# A nanobody against a bacterial PTS EIIA domain

Our target was a bacterial PTS EIIA type-4 domain-containing protein, or possibly just one domain of it. The site combined a helical face, a strand and the adjoining loops, mixing hydrophobic side chains with polar and charged ones.

Target sequence: MTGIVICHKSLAFDLIETASTILGHKEDLHGFSNEKITTEEAVTQIKSLIKTIGDPENVVFMVDLQGGNCWTIAKILTRSHSGYFVLSGVNLPMIFSFLTKKNQLSALDLIHTIEKDAHRGILLEP

Starting nanobody: QVQLVESGGGLVQPGRSLRLSCAASGYSSNFYFMAWYRQAPGKQRELVASITTSGSADYADSVKGRFTISRDNGKNTVYLQMNSLKPEDTAVYYCNVRNIGYWGQGTQVTVSS

Structure prediction before any mutation:
């Protein structure tokens, strides 16, 4: 499973770098910024990135805002390939779950697990 | 794999010029948003100049009027023309593809009498 984080500004890169610092690796995880690029240009660039990675059968897009431009970019990409998935509301728990469990689970089990773990990382306290 | 290779750095006297190049390979499309950053010893990396595919450019205030960013989309190459160099411009200069976050290895620019 390959992960591509798509966010506004530098957010995708900061999330990935934070996770890499804590976990010691960022294997199979890539970032993309929609900064100063049209939706159509972003789709083209991400298709090129996927080709450069080696055309993985399964990709999960982790995006900042459901319904936003990054989400729209990811949704367009999923229309062309049944092995591509979108999760919105990306956070560190989602990325940690991806990086720690990607080699233990099937693609389908992984995407459901990382969605669950993203929610489990959000707790109201005390 | 995407590779970014900077070249054109060196040692020059104040007031002289250098032209940096960044060649990109291993990517199947033209990069849309490219930038030059620099990092002096003991300082944070800072944005110097950026350029879009359409040629829209932005510059840090410290280099406006002295530096010019340009690109050759046919060669997947971005350039930084650095005129009227000052000792304060001494740094390692890095090429960056902003949308995918790829960085070159850097090229040293030293401005000294």
């Amino acid at each position: 499973m390959t992960g591509i984080v798509i966010c506004h500004k530098s957010l995708a890169f900061d999330l990935i770098e934070t996770a890499s610092t804590i976990l010691g690796h960022k294997e199979d995880l890539h970032g993309f910024s929609n900064e100063k690029i049209t939706t159509e240009e972003a789709v083209t660039q991400i298709k090129s990135l996927i080709k450069t990675i080696g055309d993985p059968e399964n990709v999960v897009f982790m995006v900042d805002l459901q319904g936003g431009n990054c989400w729209t970019i990811a949704k367009i990409l999923t229309r062309s390939h049944s092995g591509y998935f979108v999760l919105s509301g990306v956070n560190l728990p989602m990325i940690f779950s991806f990086l720690t469990k990607k080699n233990q689970l099937s693609a389908l089990d992984l995407i459901h697990t990382i969605e669950k773990d993203a929610h489990r990382g959000i707790l109201l306290e005390p | 794999q995407v590779q970014l290779v900077e070249s054109g750095g060196g040692l020059v006297q104040p007031g002289r010029s250098l032209r940096l190049s960044c060649a990109a390979s291993g990517y199947s499309s033209n990069f849309y948003f490219m930038a030059w950053y620099r990092q002096a010893p003991g300082k944070q990396r800072e944005l110097v100049a950026s350029i879009t595919t359409s040629g829209s450019a932005d510059y840090a205030d410290s280099v406006k009027g002295r530096f010019t960013i340009s690109r050759d989309n046919g060669k997947n190459t971005v350039y930084l023309q650095m005129n009227s160099l000052k000792p304060e411009d001494t740094a390692v200069y890095y090429c960056n593809v902003r949308n995918i976050g790829y960085w070159g290895q850097g090229t040293q620019v030293t401005v000294s009498s």

Numbering runs sequentially along each chain, without an antibody scheme. Every structure was computed, and every verdict on binding came from a prediction rather than a measurement.

At the start, the binder's CDR1 lay along the target helix bearing Gln45, Ser48 and Leu49, while CDR3 met the strand at target Phe32 and Ser33. Both chains had a Phe32 at times, so keep an eye on whose is whose. Each mutant was compared with the parent sequence, meaning the best design up to that point.

## CDR3 at the strand and CDR1 at the helix

The first mutant, I100V, ranked far worse than its parent. Binder Ile100 in CDR3 had rested against target Phe32, and with valine no reliable complex emerged. Valine is only one carbon shorter, so this hydrophobic contact may have had little to spare.

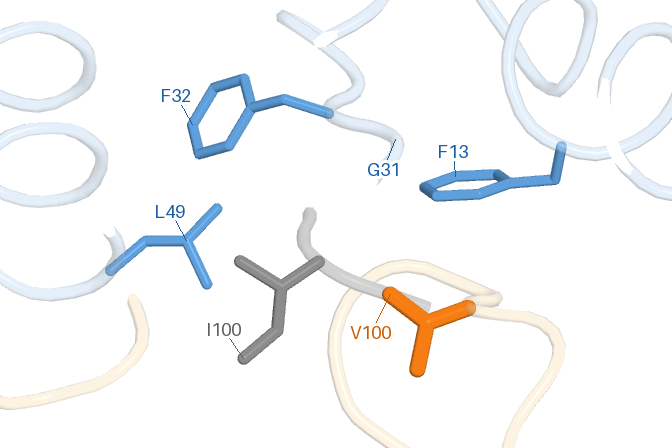
I100V overlaid on the parent's pose near target Phe13, Phe32 and Leu49, with the old side chain gray, the new one orange and target residues blue. Only one of the repeated predictions is pictured each time, with dashes for its possible hydrogen bonds; the text counts only contacts that most of the models share.

The triple mutant Y32F/G101Y/Y102F was predicted to be severely damaging. Binder Tyr32 had lain against target Ile37, Glu41 and Gln45, while Gly101 grazed target Phe13 and Tyr102 brushed His30 and Leu49. The mutant could not be placed with confidence, and no single mutation could be blamed.

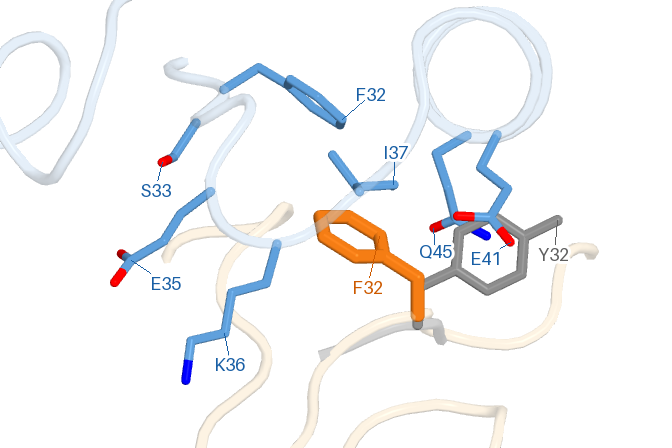
Y32F overlaid on the parent's pose, with target Ile37, Glu41 and Gln45.

With I100F, the design ranked higher. Where isoleucine had reached only target Phe32, the ring also met Gln45 and Leu49, plausibly filling the space between strand and helix. In CDR1, binder Ser28 gained contacts with target Lys51 and Thr52, while Ser29 lost its hydrogen bond to Gln45. This became the parent sequence.

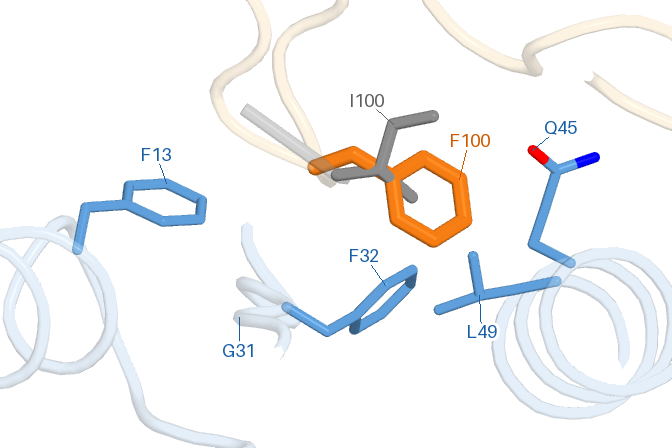
I100F among target Phe32, Gln45 and Leu49.

Y32F on its own was predicted to be advantageous, and it was carried forward. The binder's ring kept its packing against target Ile37, Glu41 and Gln45, and its backbone still bonded to Gln45. The hydroxyl appeared dispensable, although the unchanged contacts did not explain the gain.

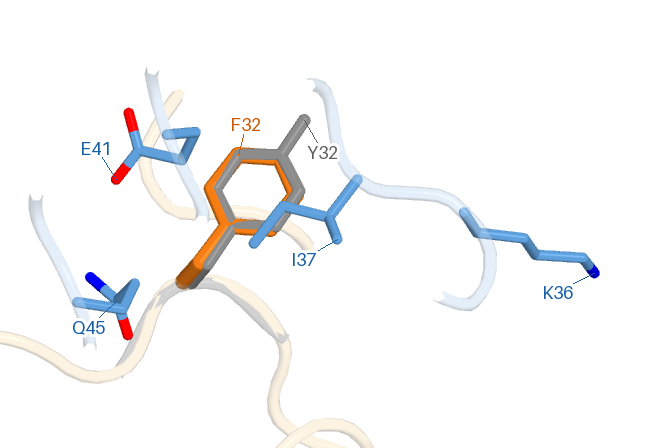
Y32F beside target Ile37, Glu41 and Gln45.

At the same position, F32P ranked far lower. Proline still touched target Ile37 and Gln45, but lost Glu41 and the backbone hydrogen bond to Gln45. It has no amide hydrogen to donate and it restricts the loop, either of which could have mattered. A salt bridge gained between binder Arg98 and target Glu35 did not compensate.

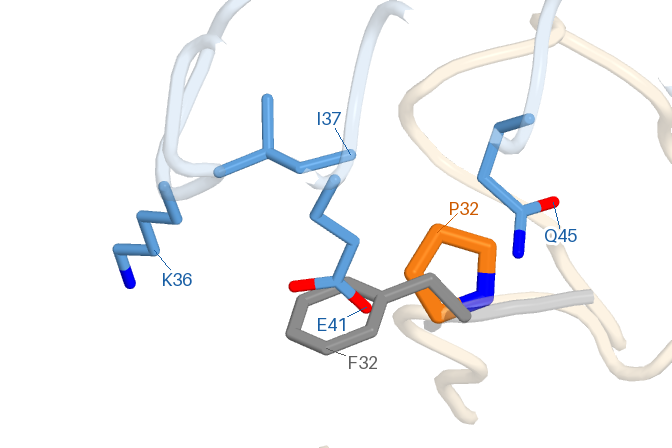
F32P with target Ile37, Glu41 and Gln45.

Back in CDR3, F100L ranked worse. Leucine held on to target Phe32 and Leu49 but gave up Gln45, suggesting that it filled the space less completely than a flat ring. The mutant fell behind despite gaining salt bridges from binder Asp58 to target Lys36 and from Arg98 to Glu35.

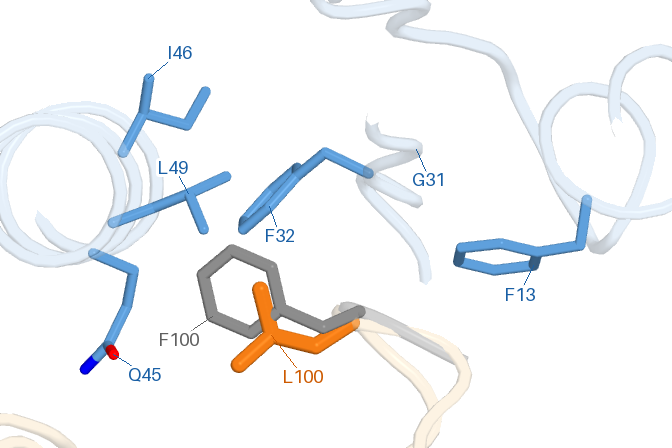
F100L facing target Phe32, Gln45 and Leu49.

The prediction for F100K was that it would be highly damaging. The binder's ring had nestled among target Phe32, Gln45 and Leu49, whereas the lysine version found no convincing pose. Burying a charge in such greasy surroundings was probably too costly.

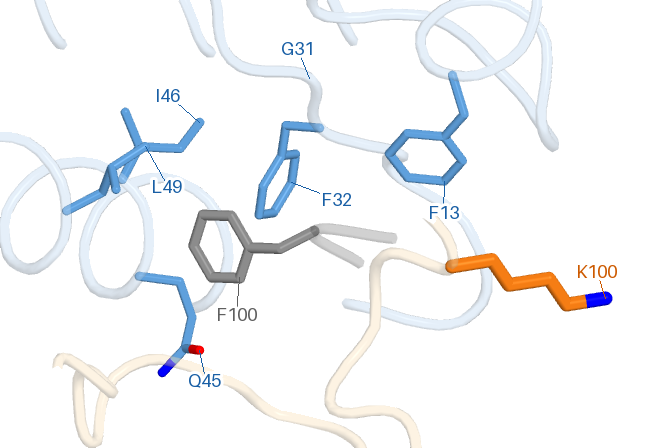
F100K overlaid on the parent's pose, with target Phe32, Ile46 and Leu49.

## The helical face and the CDR3 patch

Y27I, in CDR1, ranked better and became the new parent. Binder Tyr27 had hydrogen-bonded to target Gln45 and leaned on Ser48 and Leu49; isoleucine instead packed against Thr52, farther along the helix.

The pose shifted as well. The backbone of binder Phe31 now bonded to target Gln45 and Ser48, binder Phe32 moved onto Ser48 and Leu49, and binder Phe33 occupied the patch at Ile37, Glu41 and Gln45. The benefit may have come from this reseating of the loop more than from the isoleucine's own contact.

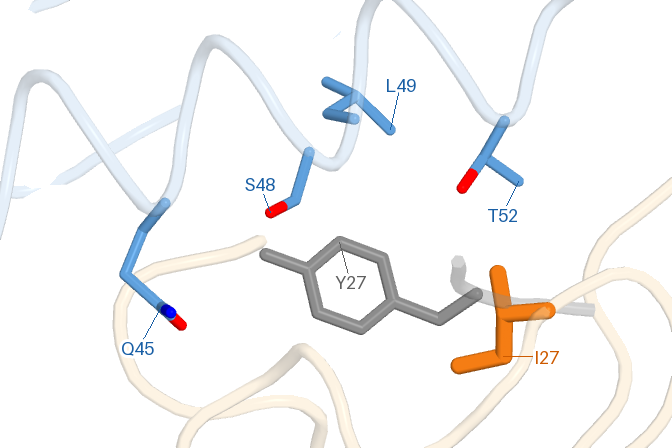
Y27I along the target helix at Gln45, Ser48, Leu49 and Thr52.

Next came G101D, which ranked much lower. Binder Gly101 had only skimmed target Phe13 and Gly31, while aspartate pressed against Phe13. Its short side chain may have held a charge uncomfortably close to that ring. Binder Phe100 also lost contact with target Ile46, and Phe31 lost its backbone bond to Gln45.

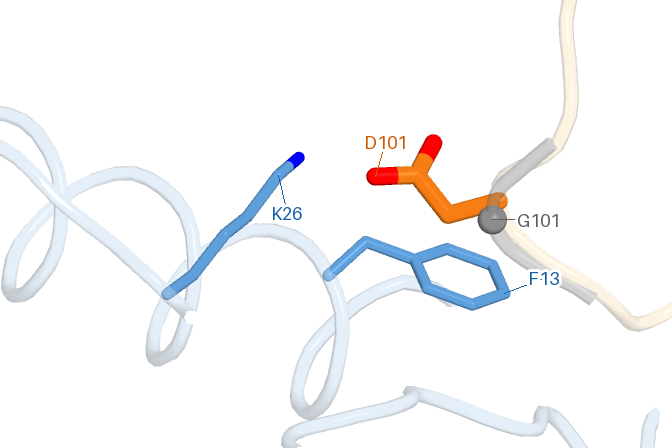
G101D with target Phe13 and Lys26.

F100Y was predicted to be strongly damaging. In this parent, binder Phe100 was enclosed by target Phe32, Gln45, Ile46 and Leu49, and adding one hydroxyl left no trustworthy pose. The pocket presumably lacked either room or a partner for that group, so being aromatic was not enough.

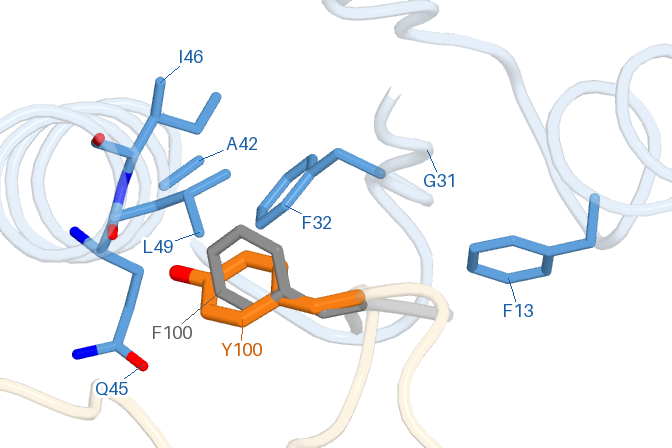
F100Y overlaid on the parent's pose, surrounded by target Phe32, Ala42, Gln45, Ile46 and Leu49.

The R98L mutant ranked lower than the parent. Binder Arg98 in CDR3 had hydrogen-bonded to the backbone of target Lys36, and leucine made no lasting contact with the target. Reaching that loop seemed to require a long, polar side chain.

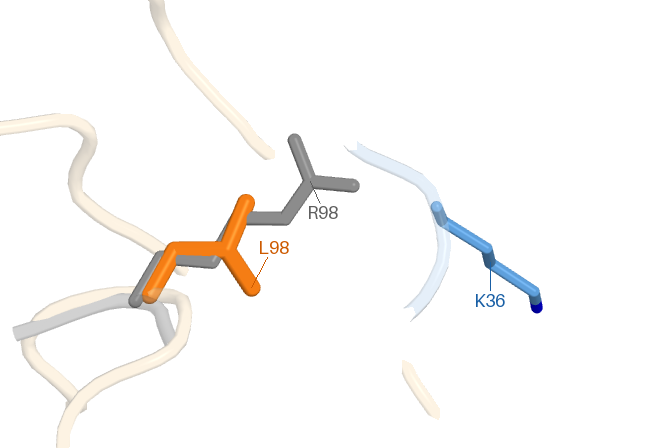
R98L near target Lys36.

For F100V, the ranking was far worse. Valine kept only target Phe32, surrendering Gln45, Ile46 and Leu49. The pose moved, and CDR1 lost backbone bonds to target Ser48 and Gln45, along with packing on Leu49. Underfilling this pocket apparently unsettled the neighboring loop too.

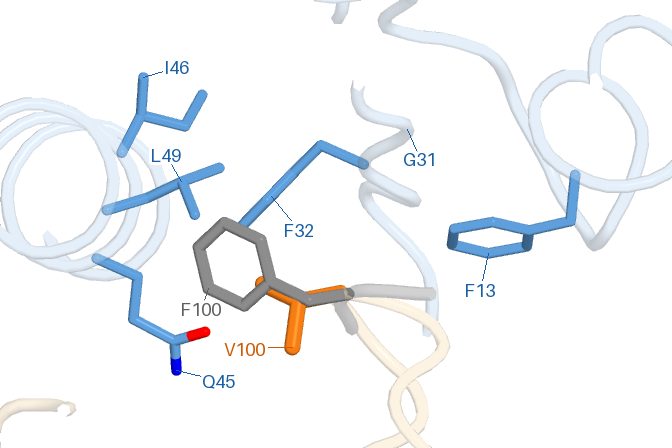
F100V with target Phe32, Gln45, Ile46 and Leu49.

In CDR1, F33L was predicted to be very damaging. Binder Phe33 had covered target Ile37, Glu41 and Gln45, but leucine retained only the packing and backbone bond at Gln45. The likely trouble was that it gave up the ring's coverage and offered no new interaction in exchange.

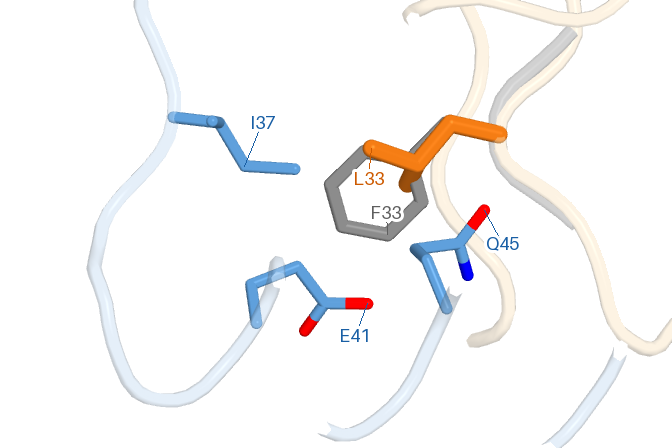
F33L opposite target Ile37, Glu41 and Gln45.

## The strand and its edge

Y102K ranked far below the parent. Binder Tyr102 in CDR3 had come to hydrogen-bond with target His30 while lying against Leu49, and with lysine the complex could no longer be modelled confidently. A flexible, charged chain was probably a poor substitute for a rigid ring with a polar tip.

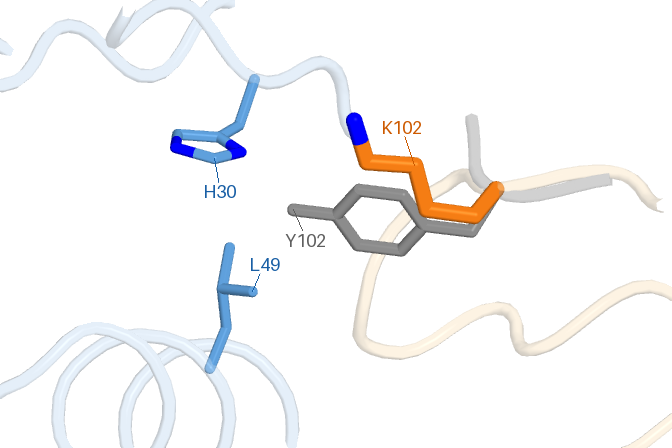
Y102K overlaid on the parent's pose beside target His30 and Leu49.

N99I was also predicted to be severely damaging. Binder Asn99 had packed against target Phe32 and Ile37, paired its backbone with Ser33, and used its side chain to bond to the backbone of Ser33 and Glu35. The mutant had no dependable pose. Isoleucine cannot make those side-chain bonds, which probably helped hold CDR3 against the strand.

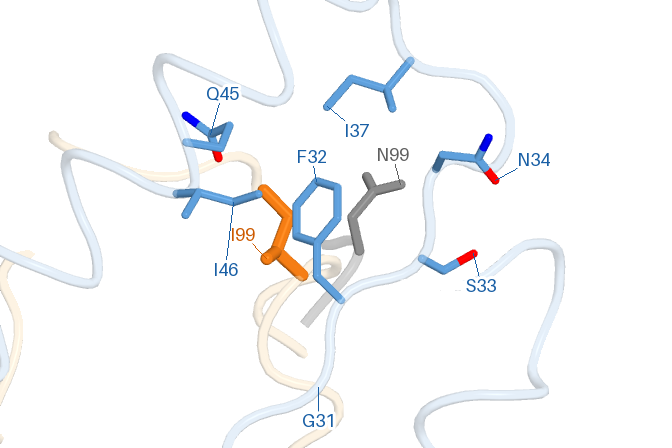
N99I overlaid on the parent's pose, with target Phe32, Ser33, Asn34 and Ile37.

## CDR1 on the helix and the rim beside CDR3

Restoring tyrosine with F32Y was predicted to be tolerated, ranking about level, so the parent stayed. Since the loop had shifted, this binder ring now lay on target Ser48 and Leu49. Tyrosine kept that packing and added hydrogen bonds to their backbone and to Thr52. Those bonds may merely have repaid the cost of taking the hydroxyl out of water.

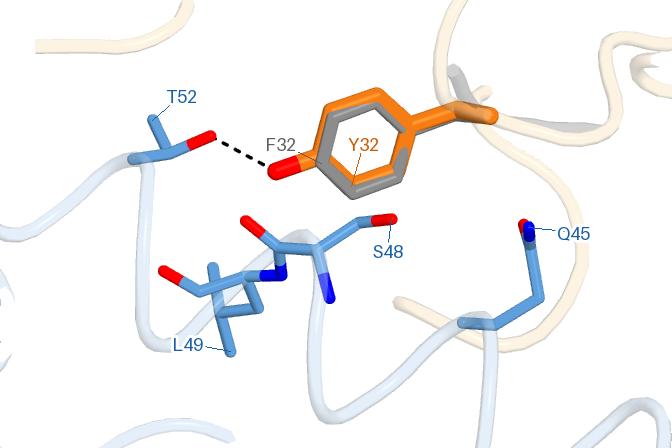
F32Y against target Ser48, Leu49 and Thr52.

The F32I mutant ranked much worse. The binder's packing on target Ser48 and Leu49 disappeared, leaving a glancing touch on Gln45. Binder Ile27 also left target Thr52, and two CDR1 backbone bonds to the helix were lost. A flat ring seemed to support the loop in a way that a branched side chain could not.

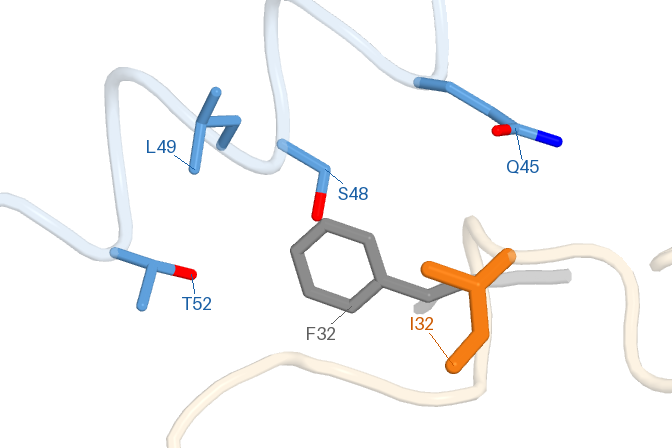
F32I with target Gln45, Ser48, Leu49 and Thr52.

Together, F31L/F33T/G101R were predicted to be advantageous, and all three entered the parent sequence. Binder Leu31 packed on target Ser48, where Phe31 had made backbone bonds to Gln45 and Ser48. Thr33 traded the ring's broad packing for a side-chain hydrogen bond to target Gln45, something leucine could not have offered.

Where glycine had hardly made contact, binder Arg101 lay along target Phe13 and Ser10, hydrogen-bonded to Ser10 and formed a salt bridge with Glu35. Unlike aspartate, it was long enough to pack on the ring and carry its charge to a partner. Elsewhere, binder Phe32 gained target Gln45, and Thr53 in CDR2 bonded to Glu41. The credit could not be divided among the three mutations.

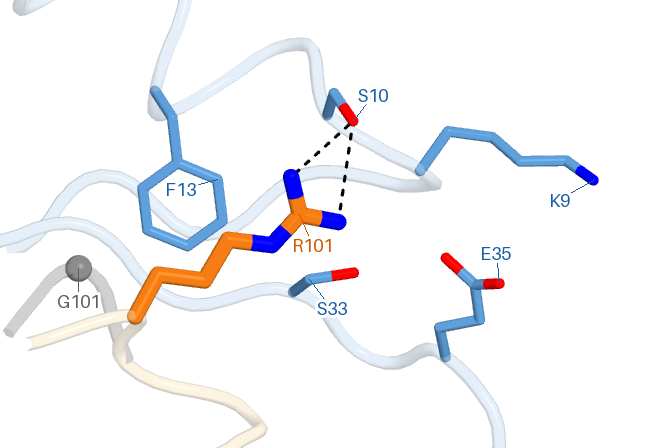
G101R with target Ser10, Phe13 and Glu35.

L31F/F32Y/R101H ranked far lower. Binder Phe31 packed on target Ser48 as leucine had, and Tyr32 bonded to Thr52 and the helix backbone but lost Gln45. His101 kept target Phe13 while losing Ser10 and the Glu35 salt bridge, and binder Ile27 slipped off Thr52. Removing the arginine was a plausible cause, since F32Y had been tolerated earlier, but this mutant did not isolate it.

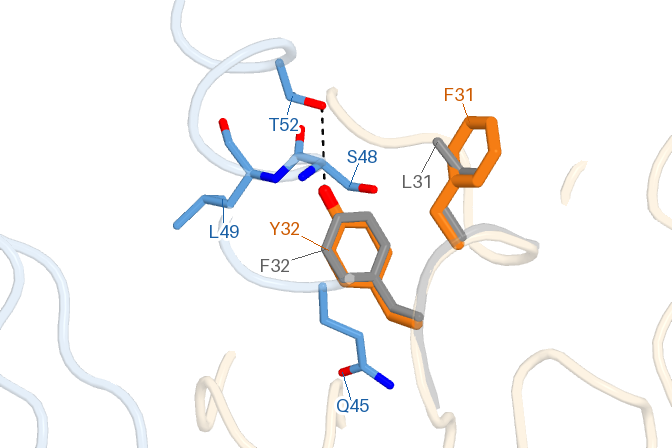
F32Y and L31F beside target Gln45, Ser48, Leu49 and Thr52.

## The whole interface

The best design overall carried Y27I/F31L/Y32F/F33T/I100F/G101R. It ranked far higher than the starting nanobody, and its predicted interface was confident.

Final nanobody: QVQLVESGGGLVQPGRSLRLSCAASGISSNLFTMAWYRQAPGKQRELVASITTSGSADYADSVKGRFTISRDNGKNTVYLQMNSLKPEDTAVYYCNVRNFRYWGQGTQVTVSS

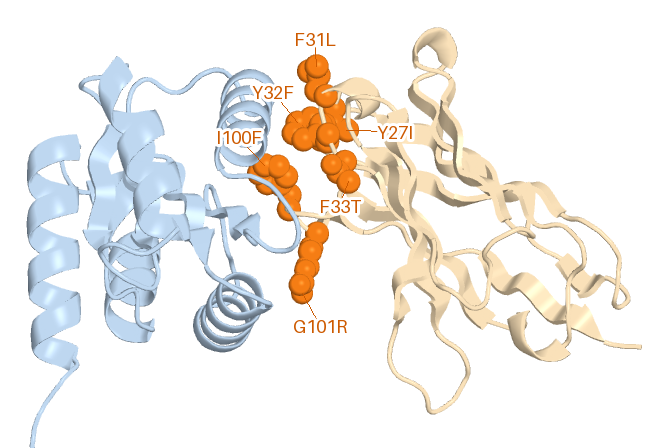
The final complex, with the target pale blue, the binder pale orange and the side chains that differ from the start as orange spheres.

So what does this target want? In CDR3, the predictions favor phenylalanine at binder position 100, filling the pocket of target Phe32, Gln45, Ile46 and Leu49. Around it, they favor Asn99 bonding to the backbone at target Ser33 and Glu35, Arg98 reaching the backbone of Lys36, and Tyr102 spanning His30 and Leu49.

In CDR1, they favor an aromatic ring at binder position 32 over target Ser48 and Leu49, with Ile27 against Thr52. Leu31 on target Ser48, Thr33 bonding to Gln45 and Arg101 reaching Ser10 and Glu35 were favored as a set.

They argue against smaller, charged or hydroxyl-bearing replacements for binder Phe100, proline or isoleucine at 32, leucine at 33 or 98, isoleucine at 99, aspartate at 101 and lysine at 102. Extra hydrogen bonds or salt bridges did not guarantee a higher rank, and the predictions favor keeping the central packing intact while adding polar contacts around it.